Side-chain changes in a minibinder for protein-L-isoaspartate O-methyltransferase

The target is a bacterial protein-L-isoaspartate O-methyltransferase, modelled with this sequence: MIDFVTLRRNMVNGQIRTNGVSDPAVIAALSELPRELFVPEPRRALAYLDDDIAVGGDGEPRFLLEPMILALIVQAAGLKPSDRVLDIGCTTGYSTAVLARLAGSVVGLESDGALAETARDALQRVGVANAAVVNGPLTAGWPQDGPYDAIFFEGAVEQVPPSLLGQLSDEGRLVAVINNSGAGRVTLFRSVGGTVSSLALFNAAVPLLPGFAKPKGFVF

The starting design is a 66-residue minibinder: KLDKEQLKKLSLEELELALKASQQNKEAIREYMEKEGFSAEEIEKFVRTFDVGEVLLKEVIEEKRK

Predicted complex (target, then binder):
């Protein structure tokens, strides 16, 4: 018999707190949300493993990010309860649920129709009221409900499309794992007065999010 | 990399709790994967993530005990 409550508590004490996650709101979200309800069988029992978890995706594999990396990315954004958030590639909705605990509203964007329906069902079962899952191309973002105070990607990207940076509110920020050299780097983008700047924060190994990979130019 | 620098910020008591928590979850997940017939390769891959963290925890615990 799997005791998910104990597994979740041990994840927080052994993985989350030990890796630089100190924001009490982030810790509370990870302590309280049942990550196992966002992990389909047969992998549900692995929900609290310190690794990415495959959750499906027709054609291209899709993942929930490992909990420690997700927590660090969310912490880096410095979310406020009034923030509007876009969660790109939300898959089964776990990251959206975490963000909804920290922000005023969340739009989960998912291109795979089956994953989007799974996310809606999981969010409803957990009782998340301030999030909506929308189906559309990941690279387009969701300008209809923008602008956003924070934008997240649930996977690594080679670059952030300018159109997504254009969906940031003034003082908005976007956190992405940039992987254009074979190693992932968590990078914070900020929009201030119409100017976007970026700051690399730390390295992280994260699966690529489909649709954001592009060739590296010419190789001799 | 978020490793020893972050761990050194924790008390000895917190580090020992973290090590115990990691070992408990590793054991529970390994037992589940074995019962469900996961391959030895899959089990080792997942268990190794706990082992790497445990090595770091044990190193910092030992340094703080000196």

The site combines target helices and loops. Binder helix 1 and the loop after it lie against target Thr18 and Gly20. Helix 2 runs past target Asn13, Asn10 and Leu7, then joins helix 3 in covering a nonpolar patch formed by target Ile2, Ala45, Leu46 and Leu49.

All structures and binding effects described here come from prediction, not measurement. Each variant is built from and compared with the reference, the best design so far, which is initially the starting design.

1. The mutation p.Leu7Glu replaces a leucine in binder helix 1 that rests against target Thr18. The variant is predicted to engage the target far less strongly than the reference does. It cannot be placed reliably on the target, so its contacts are unknown. A carboxylate may be costly where a nonpolar side chain lay against the threonine, and the leucine stays.

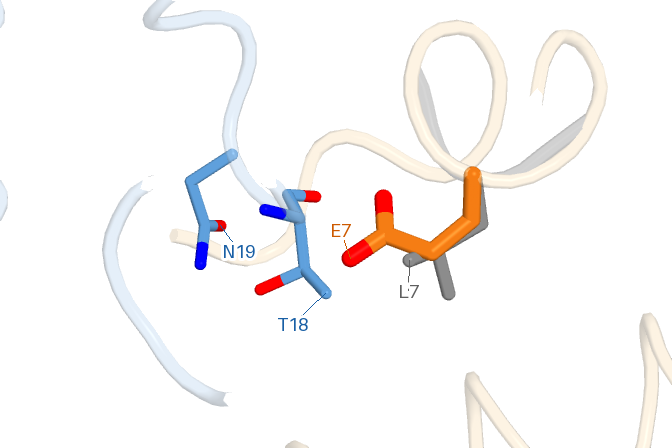
Binder p.Leu7Glu is overlaid on the earlier design's pose, with the old side chain gray, the new one orange, and target Thr18 and Asn19 blue. Each close-up shows one of several predicted models, with close polar atoms joined by dashes; the discussion ignores those that don't recur across predictions.

2. In a binder loop, p.Phe38His changes a ring that lies against target Leu46. This is a roughly neutral change for predicted binding, and it is not kept. The histidine makes no lasting contact with the target, which suggests that the original contact contributes little.

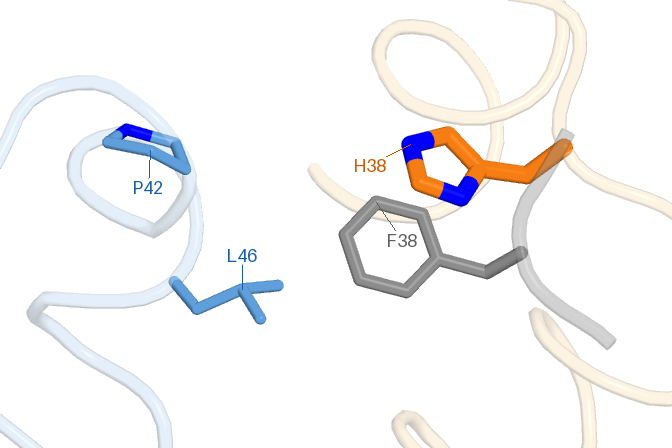
Binder p.Phe38His is shown with target Pro42 and Leu46.

3. In binder helix 2, p.Gln24Leu replaces a glutamine that hydrogen-bonds to target Asn10. The modelled binder is likely looser than the reference, so the glutamine remains. Leucine only grazes Asn10 and has no polar side-chain group, making the missing hydrogen bond a probable cause.

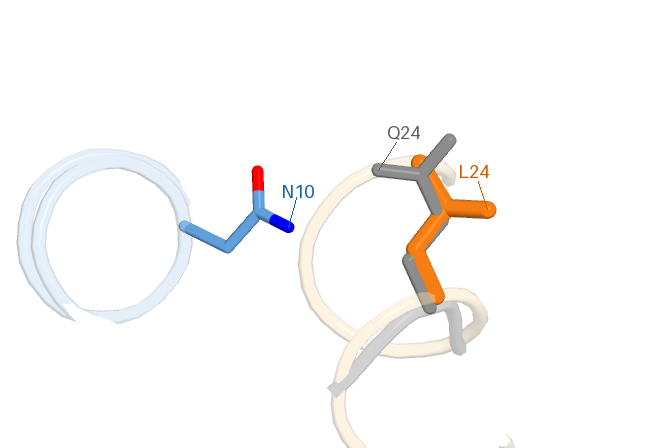
Binder p.Gln24Leu is shown with target Asn10.

4. This variant pairs p.Ala21Gln in helix 2 with p.Leu57Arg in helix 3. Binder Ala21 sits against target Asn10, while Leu57 just brushes target Thr18. Predicted affinity decreases sharply relative to the reference, and neither mutation is kept. Gln21 contacts target Asn10 and Gly14, and Arg57 forms a salt bridge with target Asp50. However, binder Leu10 loses its packing on target Thr18, as does binder Phe46 on target Leu49. The new contacts may come at the expense of the overall fit, though neither mutation can be blamed alone.

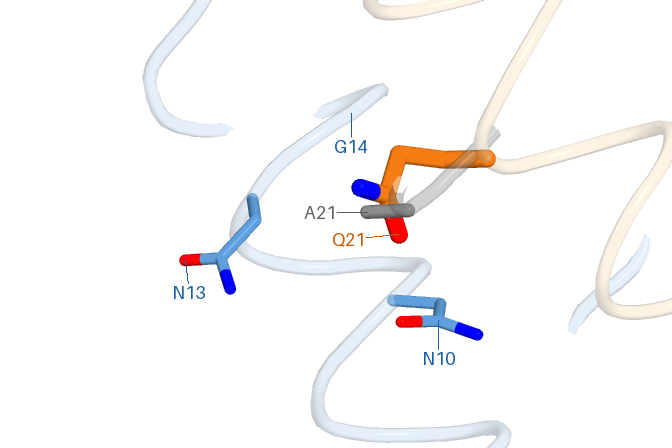
Binder p.Ala21Gln is shown with target Asn10, Asn13 and Gly14.

5. Here p.Asn25Val accompanies p.Thr49Tyr. Binder Asn25, in helix 2, nestles against target Leu7 and Asn10, hydrogen-bonding to Asn10 and to the Leu7 backbone. Binder Thr49, in helix 3, lightly touches target Leu49 and Asp50. In this variant, predicted recognition of the target is much poorer than in the reference, which stands. No dependable bound arrangement emerges. Valine cannot supply the asparagine's hydrogen bonds, a plausible cause, but the bulky tyrosine may also contribute.

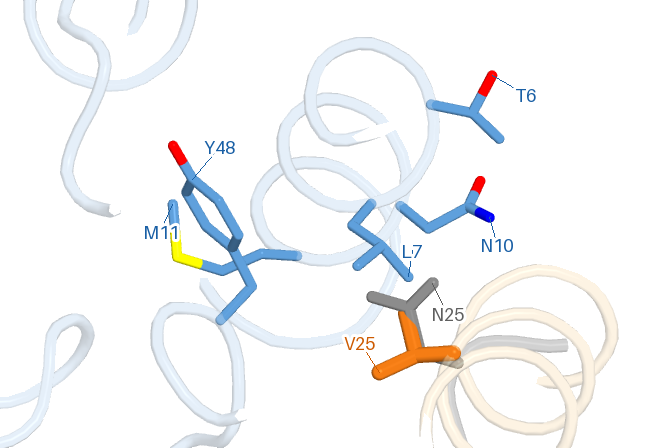
Binder p.Asn25Val is shown with target Thr6, Leu7, Asn10, Met11 and Tyr48.

6. The single mutation p.Asn25Met replaces the same asparagine, with its bonds to target Leu7 and Asn10. All told, the variant is predicted to bind more weakly, and it is set aside. Methionine lies against target Leu7, Asn10, Met11 and Tyr48, and binder Ala21 gains contact with target Asn13. Meanwhile, binder Tyr32 and Met33 lose their packing on target Ile2 and Leu46, respectively. Broader packing apparently does not make up for a well-placed amide.

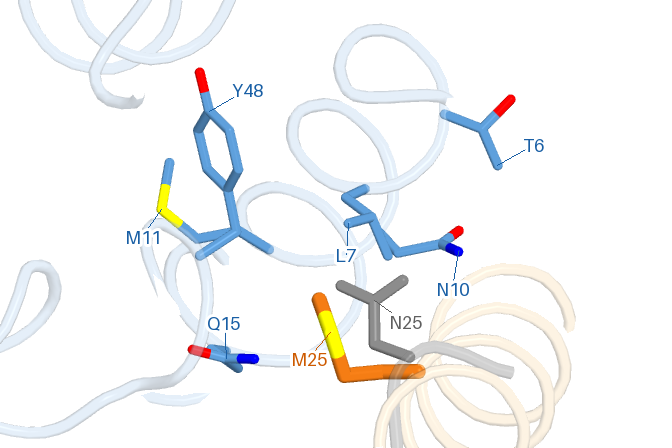
Binder p.Asn25Met is shown with target residues including Leu7, Asn10, Met11 and Tyr48.

7. The mutations p.Ala21Thr and p.Thr49Lys replace the alanine against target Asn10 and the threonine that skims target Leu49 and Asp50. The variant is expected to engage the target less strongly than the reference does, and both are dropped. Thr21 still meets Asn10, while Lys49 lies against target Asp51 and forms a salt bridge with it. The contacts do not explain the loss, although a β-branched threonine generally suits a helix less well than alanine.

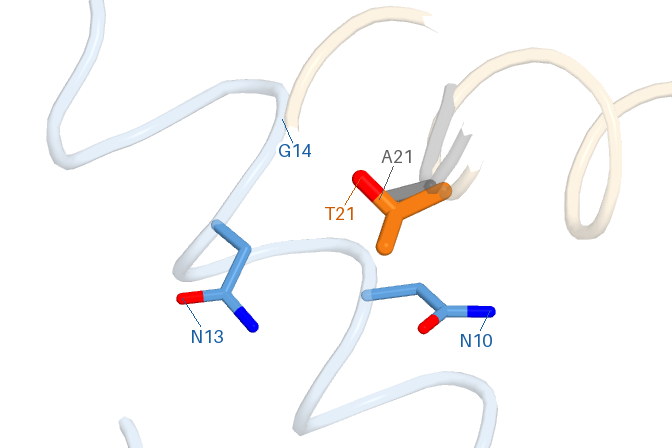
Binder p.Ala21Thr is shown with target Asn10, Asn13 and Gly14.

8. This variant combines p.Leu2Tyr with p.Thr49Arg. Leu2, in the binder's N-terminal loop, has only glancing contact with target Asn19 and Leu72, as Thr49 does with target Leu49 and Asp50. Introduced together, the mutations are an improvement for predicted binding, and both enter the reference. Tyr2 rests on target Gly14 and Thr18 and hydrogen-bonds to the Gly14 backbone. Arg49 forms a salt bridge with target Asp51, while binder Met33 loses its packing on target Leu46. Turning marginal contacts into specific ones probably helps, but the credit cannot be divided between the mutations.

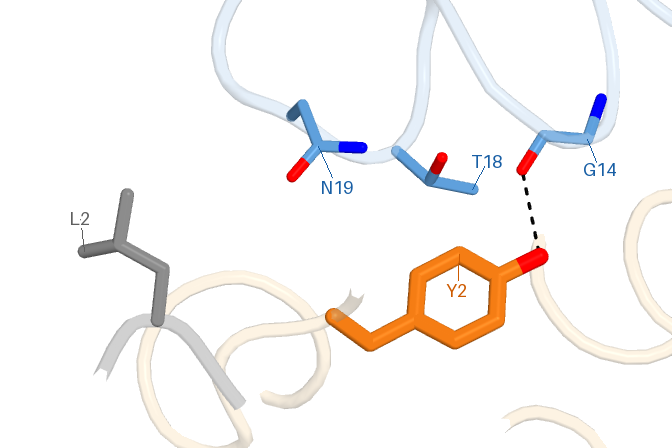
Binder p.Leu2Tyr is shown with target Gly14, Thr18 and Asn19, with the old binder overlaid on the new pose.

9. In helix 2, p.Glu31Lys reverses the charge of a binder residue that has no persistent target contact. Modelled binding is likely on par with the reference, which keeps the glutamate. The lysine finds no steady partner either, so the sign of the charge here seems to matter little.

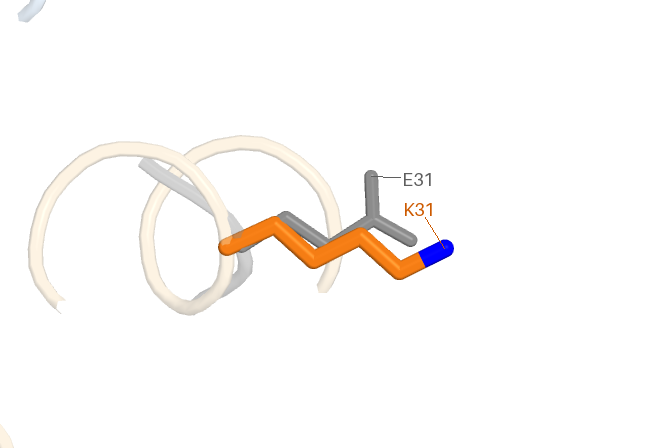
Binder p.Glu31Lys is shown, with no target residue near enough to draw.

10. Next, p.Lys1Ile is paired with p.Asn25Ser. Binder Lys1 brushes target Asn19, Asp50 and Met68, and Asn25 hydrogen-bonds to target Asn10 and the target Leu7 backbone. Computed affinity falls far below that of the reference, and the pair is discarded. Ile1 keeps the same faint contacts, whereas Ser25 scarcely reaches either partner. Serine is polar but probably too short to stand in for asparagine, although an effect of Ile1 cannot be excluded.

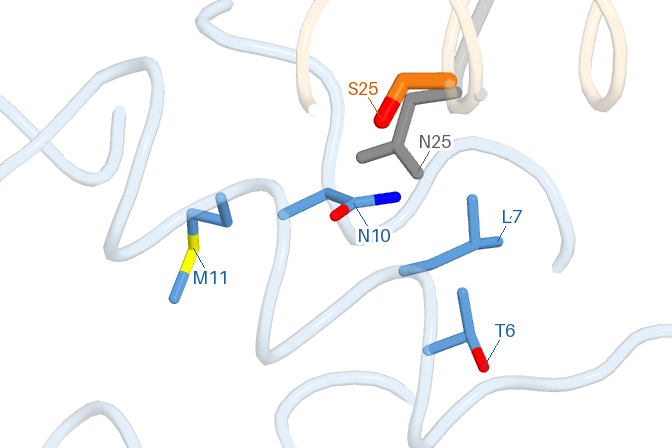
Binder p.Asn25Ser is shown with target Thr6, Leu7, Asn10 and Met11.

11. With p.Gln24Arg, a longer, charged side chain replaces the binder glutamine that hydrogen-bonds to target Asn10. Predicted recognition of the target is far poorer than in the reference, so Gln24 stays. Arginine can donate hydrogen bonds, yet here it makes only slight contact with Asn10. Together with the leucine result, this suggests that the position needs both the reach and the neutral amide of glutamine.

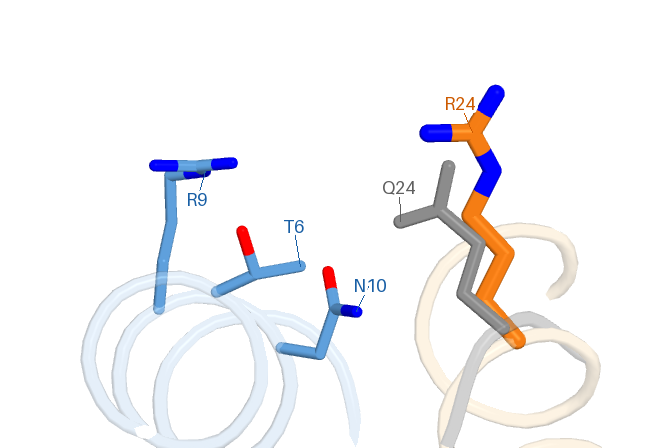
Binder p.Gln24Arg is shown with target Thr6, Arg9 and Asn10.

12. The mutation p.Ala28Ile enlarges a residue in binder helix 2 that hardly reaches target Leu7. Overall, the variant is predicted to bind more strongly, and it becomes the reference. Isoleucine fits against target Ile2, Thr6 and Leu7, probably filling a largely nonpolar space that alanine leaves open. Elsewhere, binder Phe46 packs more firmly against target Leu46 than in the preceding reference, while binder Leu7 eases away from target Thr18.

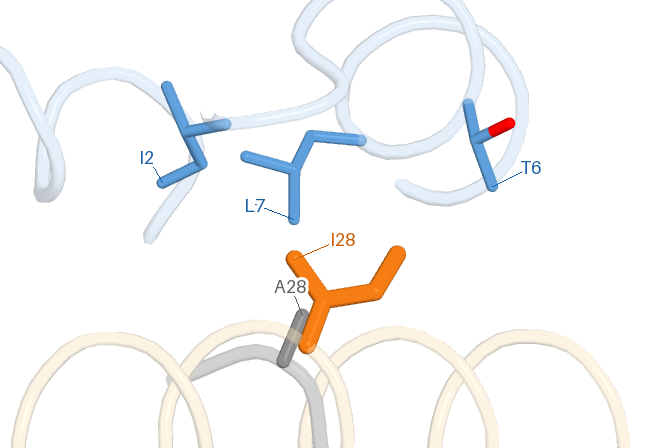
Binder p.Ala28Ile is shown with target Ile2, Thr6 and Leu7.

13. Both p.Ala21Lys and p.Lys35Val fall in binder helix 2, where Ala21 meets target Asn10 and Lys35 has no regular target partner. The variant is predicted to engage the target much less strongly than the reference does, and it is not retained. Its placement is too uncertain for contacts to be read. Glutamine, threonine and lysine at position 21 all occur in variants with weaker predicted binding, which hints at limited room, but each comes with a second mutation.

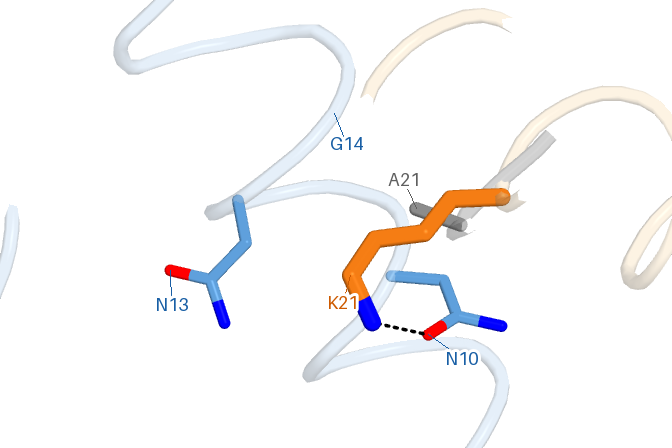
Binder p.Ala21Lys is shown with target Asn10, Asn13 and Gly14.

14. In helix 1, p.Leu7Ile reshapes a binder side chain that now only skims target Thr18. The mutation is essentially neutral for predicted binding, and the reference is unchanged. Isoleucine touches Thr18 just as lightly, and binder Gln6 gains contact with target Asn19. Set beside the glutamate result in the starting design, this suggests that nonpolar character matters more here than exact shape.

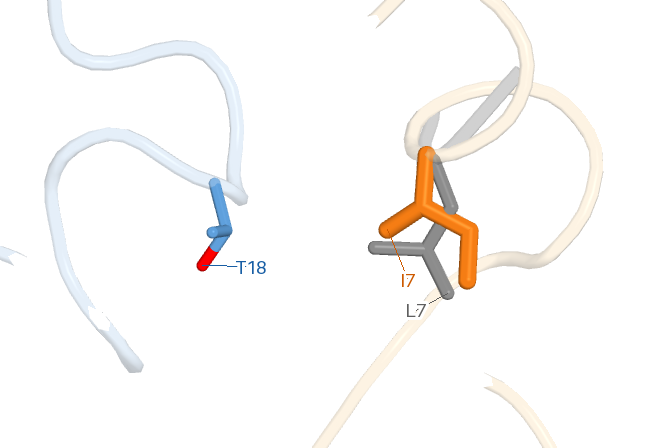
Binder p.Leu7Ile is shown with target Thr18.

15. The mutation p.Leu10Phe puts an aromatic ring in place of a binder loop leucine that leans on target Thr18. The modelled binder is likely much looser than the reference, so the leucine is kept. Phe10 contacts target Arg17 and Thr18, and binder Arg49 adds packing against target Asp51. However, binder Tyr2 no longer packs against target Gly14, nor binder Ile28 against target Ile2. The larger ring may shift the binder enough to disturb more valuable contacts.

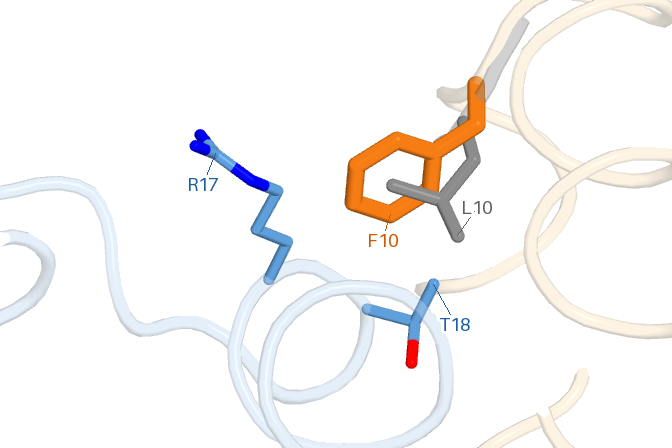
Binder p.Leu10Phe is shown with target Arg17 and Thr18.

16. At the binder's N-terminus, p.Lys1Gly removes a side chain. In the current reference, Lys1 forms a salt bridge with target Glu66, and its backbone hydrogen-bonds to target Asp50. Predicted affinity is about maintained, and the mutation is not carried forward. Glycine gives up the salt bridge, but its backbone bonds to target Asn19 and Asp50. The lysine side chain thus appears dispensable, perhaps because the backbone can still engage the target.

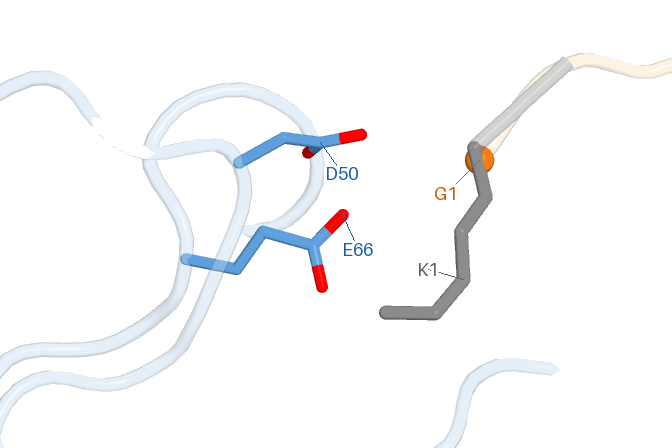
Binder p.Lys1Gly is shown with target Asp50 and Glu66.

17. In helix 2, p.Ile29Tyr replaces a binder residue that, in this reference, only grazes target Leu7 and Ala45. Predicted recognition of the target is improved, and the variant becomes the reference. Tyrosine lies against target Ile2, Leu7 and Leu49 and hydrogen-bonds to the target Ala45 backbone. The binder also gains a backbone hydrogen bond from Ala21 to target Asn10 and packing of Arg49 on target Leu49. In exchange, binder Asn25 loses its bond to the target Leu7 backbone, and binder Phe50 its packing on target Leu49. A ring that spans the nonpolar patch and ends in a polar group seems to outweigh these losses.

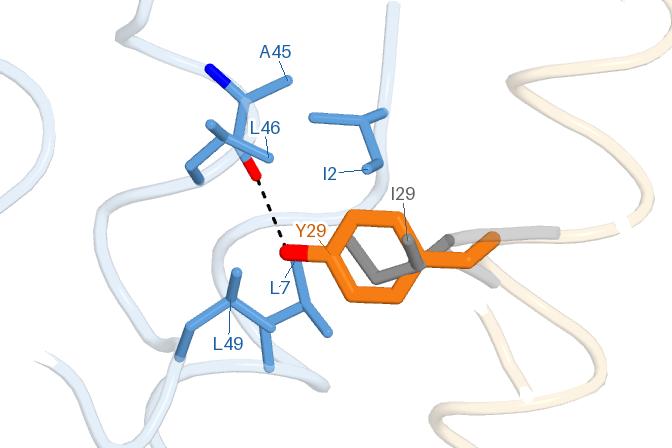
Binder p.Ile29Tyr is shown with target Ile2, Leu7, Ala45, Leu46 and Leu49.

18. In helix 1, p.Gln6Ser shortens a binder side chain that now lightly touches target Thr18 and Gly20. All told, the variant is predicted to bind much as the reference does, and the glutamine stays. Serine has no stable target contact, so this position probably adds little.

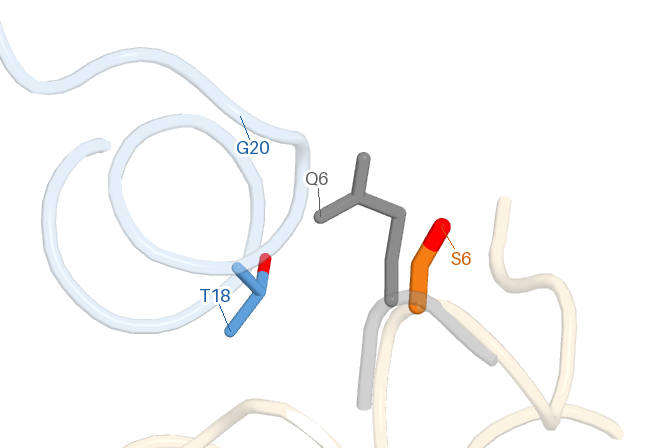
Binder p.Gln6Ser is shown with target Thr18 and Gly20.

The best design in the series is variant 17, which carries p.Leu2Tyr, p.Ala28Ile, p.Ile29Tyr and p.Thr49Arg. It is predicted to bind far better than the starting design, with a confidently modelled interface. Its sequence is: KYDKEQLKKLSLEELELALKASQQNKEIYREYMEKEGFSAEEIEKFVRRFDVGEVLLKEVIEEKRK

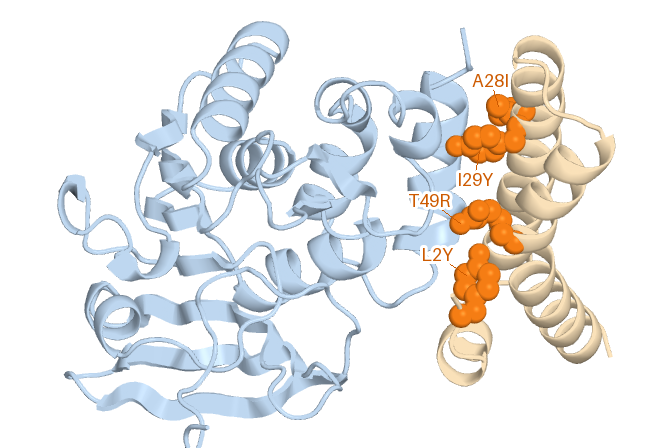
The whole final complex is shown with the target pale blue, the binder pale orange, and side chains that differ from the start as orange spheres.

Against this target, the predictions favor a binder whose helix 2 is polar where it meets target Asn10 and nonpolar further along. Binder Gln24 and Asn25 offer amides to Asn10, and no tested replacement matches them. Alanine appears to suit neighboring position 21, though that evidence comes only from paired mutations. Over target Ile2, Leu7, Ala45, Leu46 and Leu49, larger side chains are favored: isoleucine at binder position 28 and tyrosine at 29, alongside Tyr32 and Phe46.

On either side of this core, the predictions favor binder Tyr2 against target Gly14 and Thr18 together with binder Arg49 opposite target Asp51. Near target Thr18, they prefer leucine at binder position 10 and an aliphatic residue at 7. Binder positions 1, 6, 31 and 38 tolerate the substitutions tried. The models argue against a negative charge at binder position 7, a phenyl ring at 10, loss of the amide at 24 or 25, and probably extra bulk at 21. Because added packing and new salt bridges also appear in variants predicted to bind more weakly, each new contact is best judged together with whatever it displaces.